# Editing a nanobody against limonene-1,2-epoxide hydrolase

The target is limonene-1,2-epoxide hydrolase from Actinomycetota.

Target sequence: MSSAPSPAATVDAFIAAICADDLERALTMVSDDVVYDNVPVGAVEGPDGIRQVLGGFLAPATGIDWVVHRQVAEGGTVMNERTDRFEMGGTWHELPVMGVFEVADGRITLWRDYFDMAPLQALLGGG

Starting nanobody, numbered sequentially like the target: QVQLQESGGGLVQAGGSLRLSCAASGNISSINGVGWYRQAPGKEREFVAAIMAFDLTAYADSVKGRFTISRDNAKNTVYLQMNSLKPEDTAVYYCASDRRKYWGQGTQVTVSS

Modelled complex:
């Protein structure tokens, strides 16, 4: 039936690549028309959109450790609750995130993250 | 392929202000994640501030409330407005892009007491 990874395995590999600071490997696991939707701030399309937005978020980080607490999958839909941890300036910061992914043919077609903007702003030190 | 040029450093008395500029050129994909770092004599290079996606900004605790990072996308330039400067801010300031793949040569900031 399927020699392709399950949708859950695809999302697991995607997150692992990001935690390994290997964004280009992560981008091999998304479709050309992927939607990356950071709900509080907006959505971009395509692997280049992910590169620009996610790469920008992670640019000051010297460590990445996204911890998945729960994950469920049904069909091509994967949802997880995680803590996105990153090290910046010698200190680890944490952002609680709920993620929704759609996966088709071993590639992510939608990545939508829900998170609270106020804690993110406080973590980054911006006003 | 990416070239970064800092400017705006100099000598200033404590309590004063300076504005640093980081002009980016070449094959740059985005100025998101362009950041400022500094290195004082005998110390390791440390993070100062970064401009991120969606105009989010990040600051080291030591500069929060005193420094402001901003950008002009049309000029591919990132700015660091430094107010209420202290002698402890004395350092060479560097800008970096593409997750610290590309670095400028640095600009000296000296804050006298």
């Amino acid at each position: 039936m399927s020699s392709a990874p399950s949708p859950a395995a695809t999302v697991d590999a995607f997150i692992a690549a990001i935690c390994a600071d290997d964004l280009e490997r992560a981008l091999t696991m998304v479709s050309d028309d992927v939607v990356y939707d950071n709900v509080p701030v907006g959505a971009v399309e395509g692997p280049d959109g992910i590169r620009q937005v996610l790469g920008g978020f992670l640019a000051p980080a010297t460590g990445i450790d996204w911890v998945v607490h729960r994950q469920v999958a049904e069909g091509g839909t994967v949802m997880n609750e995680r803590t996105d941890r990153f090290e910046m300036g010698g200190t680890w910061h944490e952002l609680p995130v709920m993620g929704v992914f759609e996966v088709a043919d071993g590639r992510i077609t939608l990545w939508r993250d829900y998170f609270d903007m106020a804690p993110l702003q406080a973590l980054l030190g911006g006003g | 392929q990416v070239q970064l040029q800092e400017s705006g450093g100099g000598l200033v008395q404590a309590g004063g202000s300076l504005r640093l500029s980081c002009a980016a050129s070449g094959n740059i994909s985005s100025i998101n994640g362009v950041g400022w770092y500094r290195q004082a004599p005998g110390k390791e290079r440390e993070f100062v501030a970064a401009i991120m996606a969606f105009d989010l900004t990040a600051y080291a605790d030591s500069v929060k409330g005193r420094f402001t990072i901003s950008r002009d996308n049309a000029k591919n330039t990132v700015y660091l407005q430094m107010n209420s400067l202290k002698p402890e801010d004395t350092a060479v300031y560097y800008c970096a892009s593409d997750r610290r793949k590309y670095w400028g040569q640095g600009t000296q900031v000296t804050v006298s007491s």

The structures here are computed rather than measured, so read every effect on binding as a prediction.

## CDR2 and the helical surface

What does Ala53→Ser do in the nanobody's CDR2 loop? The modelled interface improves, and this mutant becomes the parent sequence. Alanine simply rests against the target's Val53. Serine keeps that contact, reaches the target's Phe57 and hydrogen-bonds to the backbone of both helical residues. A small hydroxyl probably suits the spot because it can engage the backbone while adding little bulk. Elsewhere, the binder's Met52 picks up the target's Pro60, while its Ser30 lets go of Gln52.

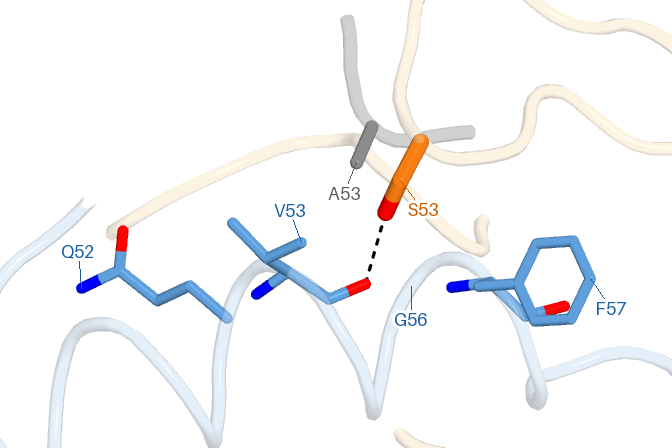
Ala53→Ser beside the target's Gln52, Val53, Gly56 and Phe57, with the old side chain in gray, the new one in orange and target residues in blue. In every panel, a dashed line is a polar contact in that particular model; the discussion ignores those that don't recur across predictions.

How does Ser29→Asn in CDR1 fare together with Ala58→Phe in CDR2? Computed binding drops steeply, and the nanobody no longer has a reliable placement on the target. In the parent sequence, Ser29 only grazes the target's Gln52, whereas Ala58 sits against its Met88 and Leu124. A phenyl ring might fit poorly there, but either edit could be responsible.

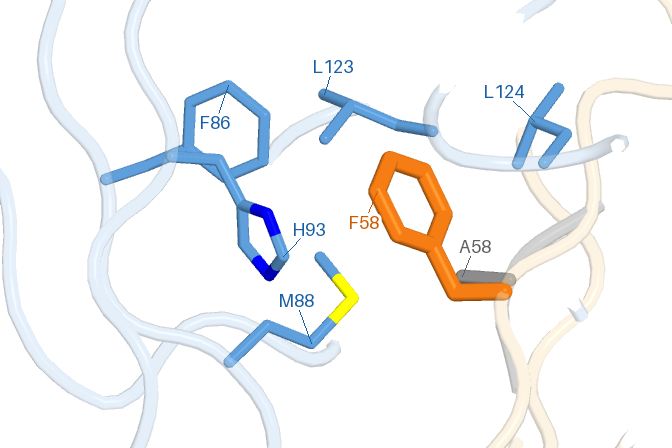
Ala58→Phe with the target's Phe86, Met88, His93, Leu123 and Leu124.

What about two leucines, Ser53→Leu and Ala58→Leu? This mutant ranks far lower, and its position on the target is uncertain. Leucine has no hydroxyl to replace Ser53's bonds to the target's Val53 and Phe57, and it needs more room beside the helix. That is a plausible cause, though the extra bulk near the target's Met88 and Leu124 may also contribute.

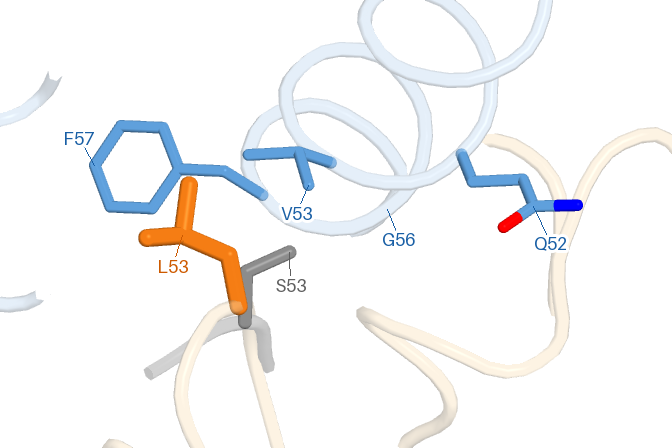
Ser53→Leu next to the target's Gln52, Val53, Gly56 and Phe57.

Does Ala58→Val, paired with Arg100→Tyr in CDR3, change the picture? Computed binding stays about level, so the parent sequence is kept. Val58 holds on to the target's Met88 and trades Leu124 for Pro60. Arg100 hydrogen-bonds to the backbone of the target's Ala59 and Ala61, while tyrosine finds no lasting partner. Those bonds may be dispensable, or the valine may be making up for their loss.

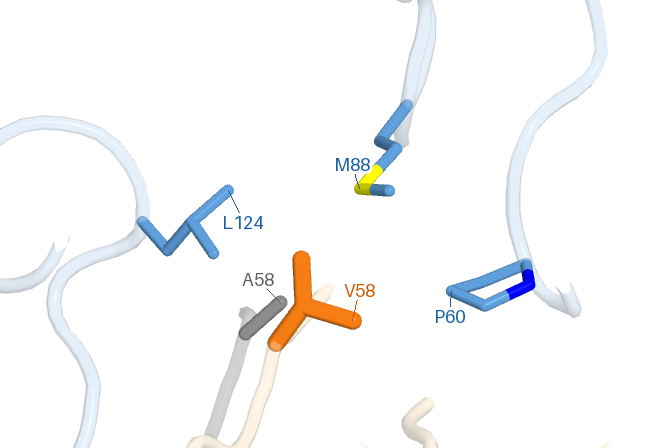
Ala58→Val among the target's Pro60, Met88 and Leu124.

## The hydrophobic side chains of CDR2

What happens with Phe54→Ile alone? The edit is predicted to destabilize the complex severely, leaving no trustworthy arrangement of the two proteins. The binder's Phe54 spreads across the target's Asn38, Val41, Val53 and Phe57, a mostly nonpolar patch linking strand and helix. Isoleucine is also hydrophobic, but it is shorter and branches close to the backbone. The patch therefore seems to call for the reach and flat face of a ring.

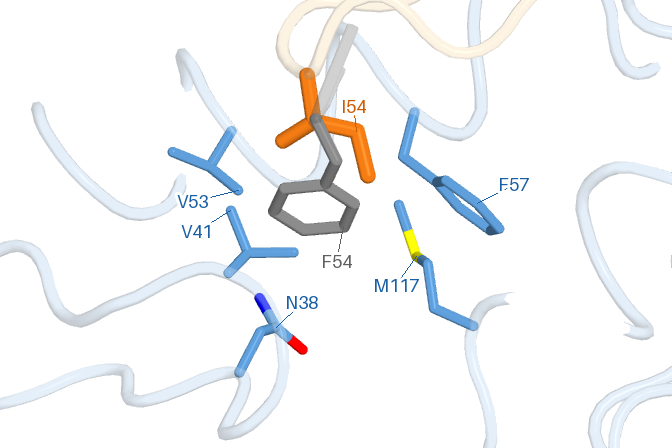
Phe54→Ile facing the target's Asn38, Val41, Val53, Phe57 and Met117.

How do Ser53→Val and Phe54→Leu work as a pair? The modelled interface deteriorates sharply, and the nanobody cannot be placed with confidence. Valine removes the hydroxyl that suits the target's helical backbone, and leucine removes the ring lying against its Val41, Val53 and Phe57. Both losses could matter, and this mutant cannot separate them.

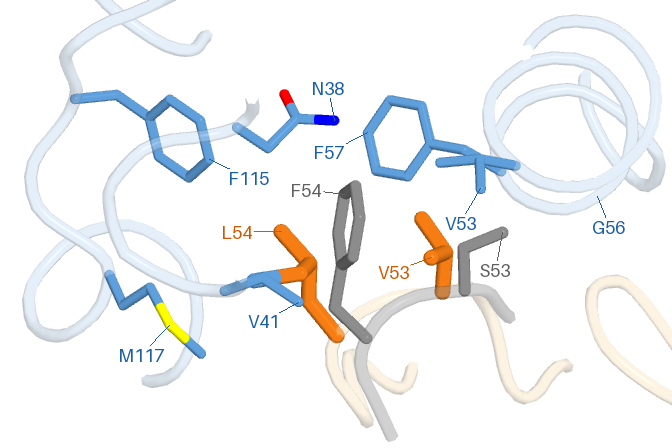
Ser53→Val and Phe54→Leu with the target's Asn38, Val41, Val53, Gly56, Phe57, Phe115 and Met117.

What follows from Met52→Phe plus Thr57→His? Computed binding falls a long way, with no dependable model of the complex. The binder's Met52 nestles against the target's Phe57, Pro60 and Leu124, and its Thr57 hydrogen-bonds to the backbone of Gly127 at the target's C-terminus. A rigid ring may be unable to follow a surface that flexible methionine fits, although histidine could equally be the obstacle.

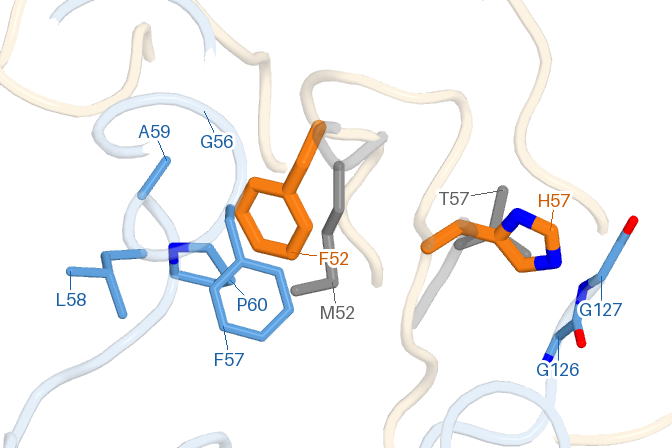
Met52→Phe and Thr57→His, overlaid on the parent's position, near the target's Gly56 to Pro60, Gly126 and Gly127.

Where do Phe54→Val and Ala58→Val leave the design? It ranks far below the parent sequence and has no well-defined binding mode. Val58 has already appeared in a mutant that held level, so suspicion falls mainly on position 54. Valine is even smaller than isoleucine and presumably covers too little of the patch around the target's Val41, Val53 and Phe57.

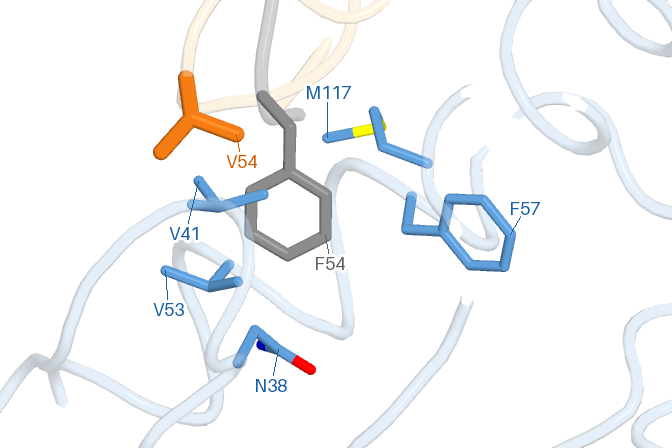
Phe54→Val opposite the target's Asn38, Val41, Val53, Phe57 and Met117.

What is the effect of Ala58→Trp by itself? The mutant ranks lower. Tryptophan retains alanine's contacts with the target's Met88 and Leu124 and adds Pro60, so the contacts alone do not explain the decline. The large ring may fit awkwardly. Still, this setback is milder than those of the Phe58 and Leu58 double mutants, which cautions against blaming them purely on size at position 58.

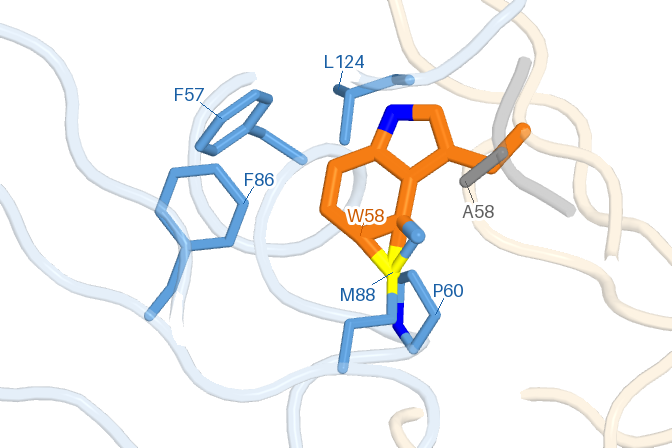
Ala58→Trp amid the target's Phe57, Pro60, Phe86, Met88 and Leu124.

## CDR1 and the rim of the interface

How does the complex respond to Ser30→His in CDR1 with Arg100→Lys in CDR3? The modelled interface deteriorates badly, and the nanobody's placement becomes unreliable. Ser30 makes only glancing contact with the target's Gln52. Lysine preserves the positive charge of Arg100 but lacks its branched set of hydrogen-bond donors for the backbone of the target's Ala59 and Ala61. Since the Tyr100 mutant holds level without those bonds, the old contacts offer no clear explanation.

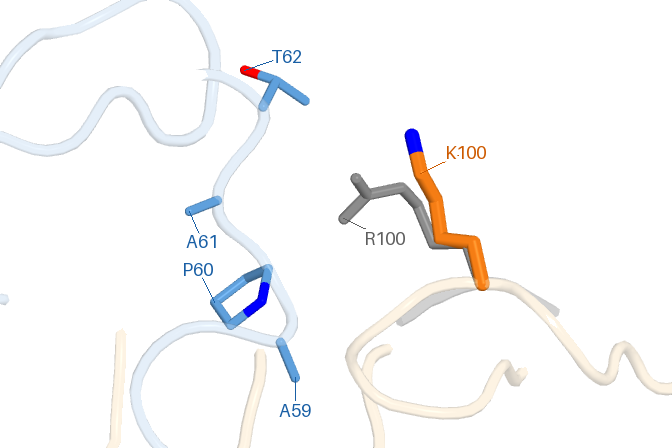
Arg100→Lys, superimposed on the parent's position, beside the target's Ala59, Pro60, Ala61 and Thr62.

What do Gly33→Ser in CDR1 and Tyr59→Leu in CDR2 bring? The ranking is essentially unchanged, and neither edit is kept. Gly33 skims the target's Gly56 and Ala59, while serine settles against Gly56. Leu59 preserves tyrosine's backbone-to-backbone hydrogen bond with the target's Leu124 and its contact with Gly125, and also touches Gly126. That bond needs no particular side chain, which may explain the tolerance. The binder's Asn32 also meets the target's Gln52, and its Thr57 makes a backbone hydrogen bond to Gln121, without any net gain.

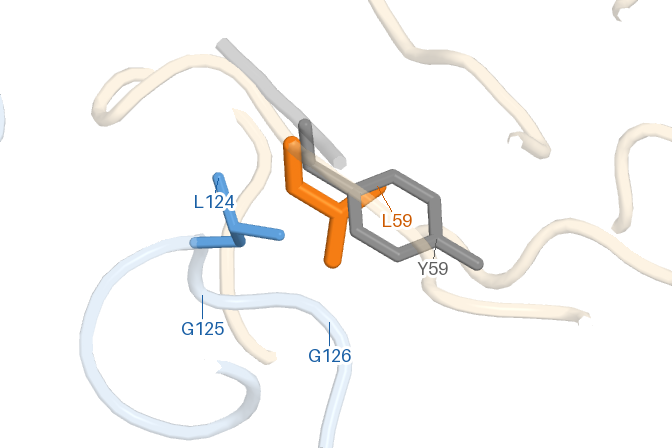
Tyr59→Leu alongside the target's Leu124, Gly125 and Gly126.

Does Asn32→Leu in CDR1 make a difference? Computed binding hardly moves, and the parent sequence stands. Asparagine lightly brushes the target's Gln52 and Gly56, whereas leucine leans more fully on Gln52. A nonpolar contact with this polar residue appears to be worth little.

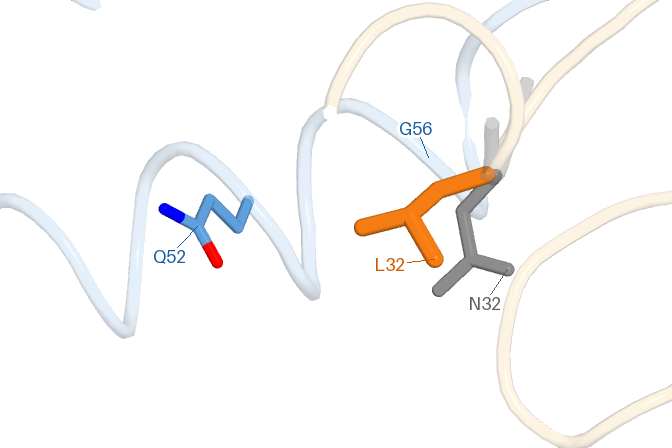
Asn32→Leu near the target's Gln52 and Gly56.

What comes of combining Ser29→Pro with Thr57→Ala? The pair is predicted to stabilize the complex, and both edits enter the parent sequence. Pro29 rests on the target's Gln52, which serine only grazed. Ala57 gives up threonine's hydrogen bond to the target's Gly127 and has just faint contact with Leu124, Gly126 and Gly127. Meanwhile, the binder's Ala58 gains the target's Pro60, and its Arg100 loses the bond to Ala61. Proline may steady CDR1, and a bond to a glycine-rich, probably mobile tail may be cheap to lose, but neither edit can be credited alone.

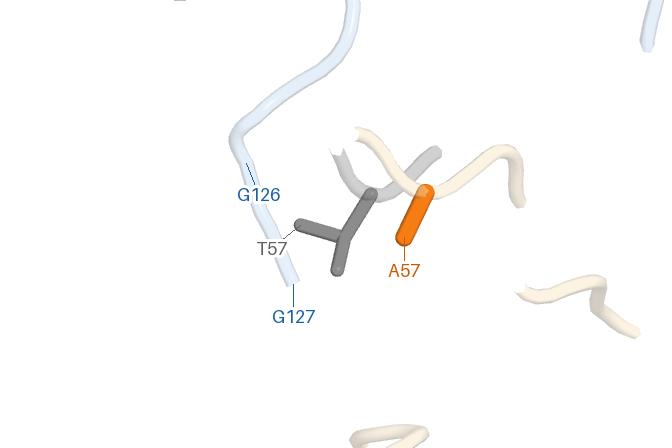
Thr57→Ala by the target's Gly126 and Gly127.

## The loops around the target's Phe57 and Pro60

How does the new parent sequence take Phe54→Gln and Leu56→Val? Computed binding goes down dramatically, and no convincing complex emerges. Phe54 now touches the target's Met117 as well as Asn38, Val41, Val53 and Phe57, while the binder's Leu56 lies against Phe57, Leu120, Gln121 and Leu124. One edit puts a polar amide on a largely greasy surface, and the other shortens a hydrophobic neighbor. Either could undermine the packing.

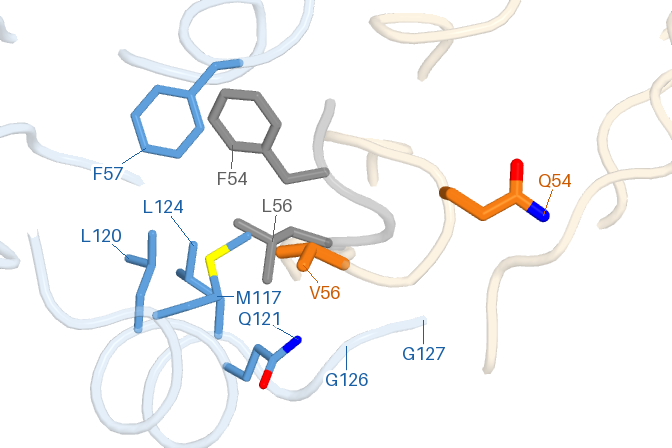
Phe54→Gln and Leu56→Val, overlaid on the parent's position, with the target's Phe57, Met117, Leu120, Gln121 and Leu124.

What does Phe54→Tyr do on its own? This mutant ranks lower than the parent sequence. The ring still meets the target's Asn38, Val41 and Val53 but loses Phe57 and Met117. The binder's Ser53 also loses a backbone-to-backbone bond with the target's Gly56, and its Ala58 parts from Pro60, although Arg100 regains its bond to Ala61. Accommodating the added hydroxyl may shift the ring and its loop. Even so, the cost is smaller than with isoleucine, consistent with a preference for an aromatic side chain.

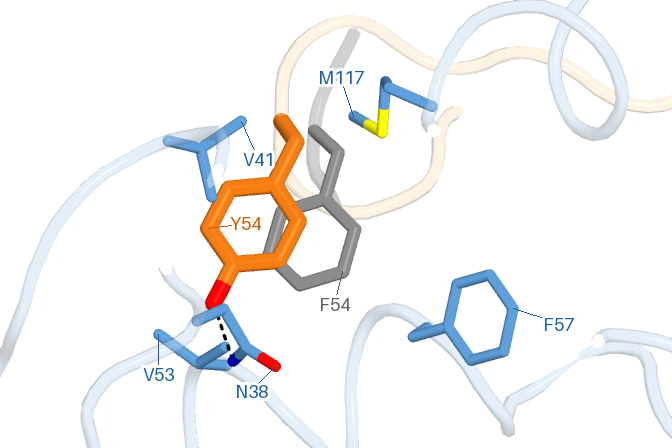
Phe54→Tyr against the target's Asn38, Val41, Val53, Phe57 and Met117.

And what if Phe54→Tyr comes with Arg100→Leu? The modelled interface improves, making this the parent sequence. Tyr54 now contacts the target's Val41, Val53 and Phe57, though not Asn38 or Met117. Leu100 replaces arginine's hydrogen bond to the backbone of the target's Ala59 with packing against Thr62, whose methyl group offers a nonpolar partner. The binder's Asn32 settles on the target's Gln52 and bonds to its backbone. Framework residue Phe47 moves from the target's Pro60 to Met88, and the binder's Met52 loses Met88 and Leu124.

Only Leu100 distinguishes this mutant from the previous one, so it accounts for the turnaround when Tyr54 is present, perhaps by letting the whole nanobody sit differently. Whether it would do as well with Phe54 is untested.

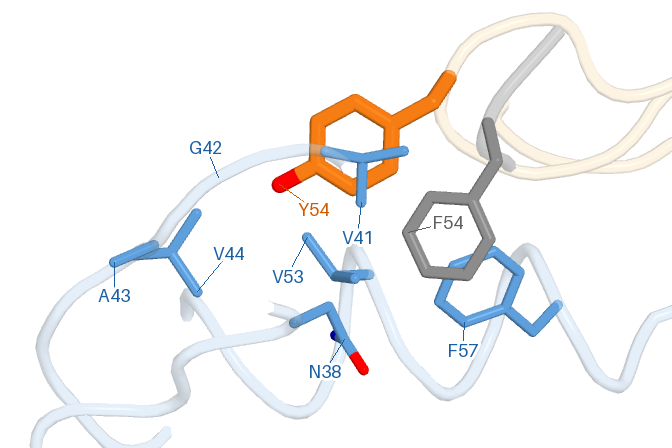
Phe54→Tyr with the target's Asn38, Val41, Gly42, Ala43, Val44, Val53 and Phe57.

How does Gly33→Tyr in CDR1 turn out? It is predicted to destabilize the complex strongly and is not kept. Where glycine skims the target's Gly56 and Ala59, tyrosine presses against Ala59 and Pro60. The binder's Met52 recovers the target's Leu124, and its Tyr54 bonds to the backbone of Gly42. However, the binder's Phe47, Ala50 and Ser53 lose the target's Gly89, Pro60 and Gly56, respectively. The ring probably acts as a wedge in a space that could accommodate serine.

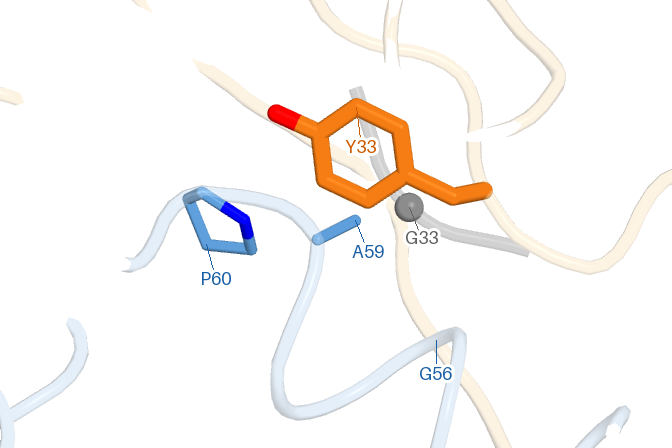
Gly33→Tyr next to the target's Gly56, Ala59 and Pro60.

## The assembled interface

The best design overall carries Ser29→Pro, Ala53→Ser, Phe54→Tyr, Thr57→Ala and Arg100→Leu. It ranks far above the starting nanobody, and its interface is predicted with confidence.

Final nanobody: QVQLQESGGGLVQAGGSLRLSCAASGNIPSINGVGWYRQAPGKEREFVAAIMSYDLAAYADSVKGRFTISRDNAKNTVYLQMNSLKPEDTAVYYCASDRLKYWGQGTQVTVSS

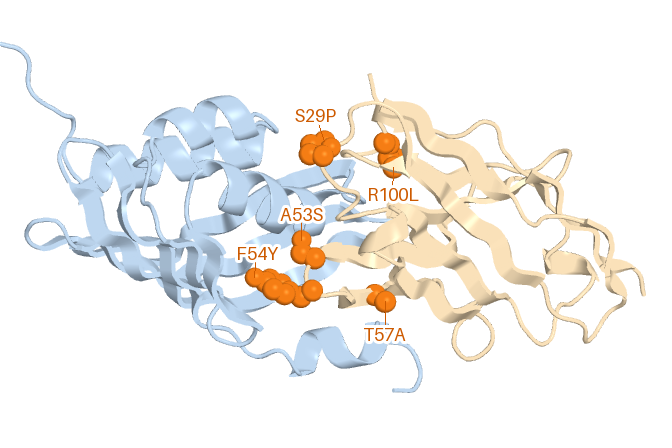
The whole final complex, with the target in pale blue, the binder in pale orange and side chains that differ from the start as orange spheres.

The predictions favor a binder whose CDR2 fits closely around the target's Val53 and Phe57. Position 53 does best with a small hydroxyl that can bond to the helical backbone. Position 54 favors an aromatic ring reaching toward the target's Val41, with tyrosine coming out ahead only in the company of Leu100. Flexible, nonpolar side chains flank them: Met52 against the target's Phe57 and Pro60, and Leu56 against Leu120 and Leu124. Small residues complete this surface, with Ala50 on the target's Pro60 and Ala58 on Met88, beside the framework's Phe47.

At the edges, the models favor Leu100 against the target's Thr62 and the pairing of Pro29 with Ala57. The binder's Asn32 bonds to the target's Gln52, though leucine did about as well in an earlier parent. Arg99 forms a salt bridge with the target's Asp21 and a backbone bond with Ala59, but it was never varied, so its importance is untested.

The predictions argue against nonaromatic residues at binder position 54 and large rings at 33 or 58. Less certainly, because these edits came in pairs, they also discourage larger nonpolar residues at 53, a ring at 52 and a shorter side chain at 56.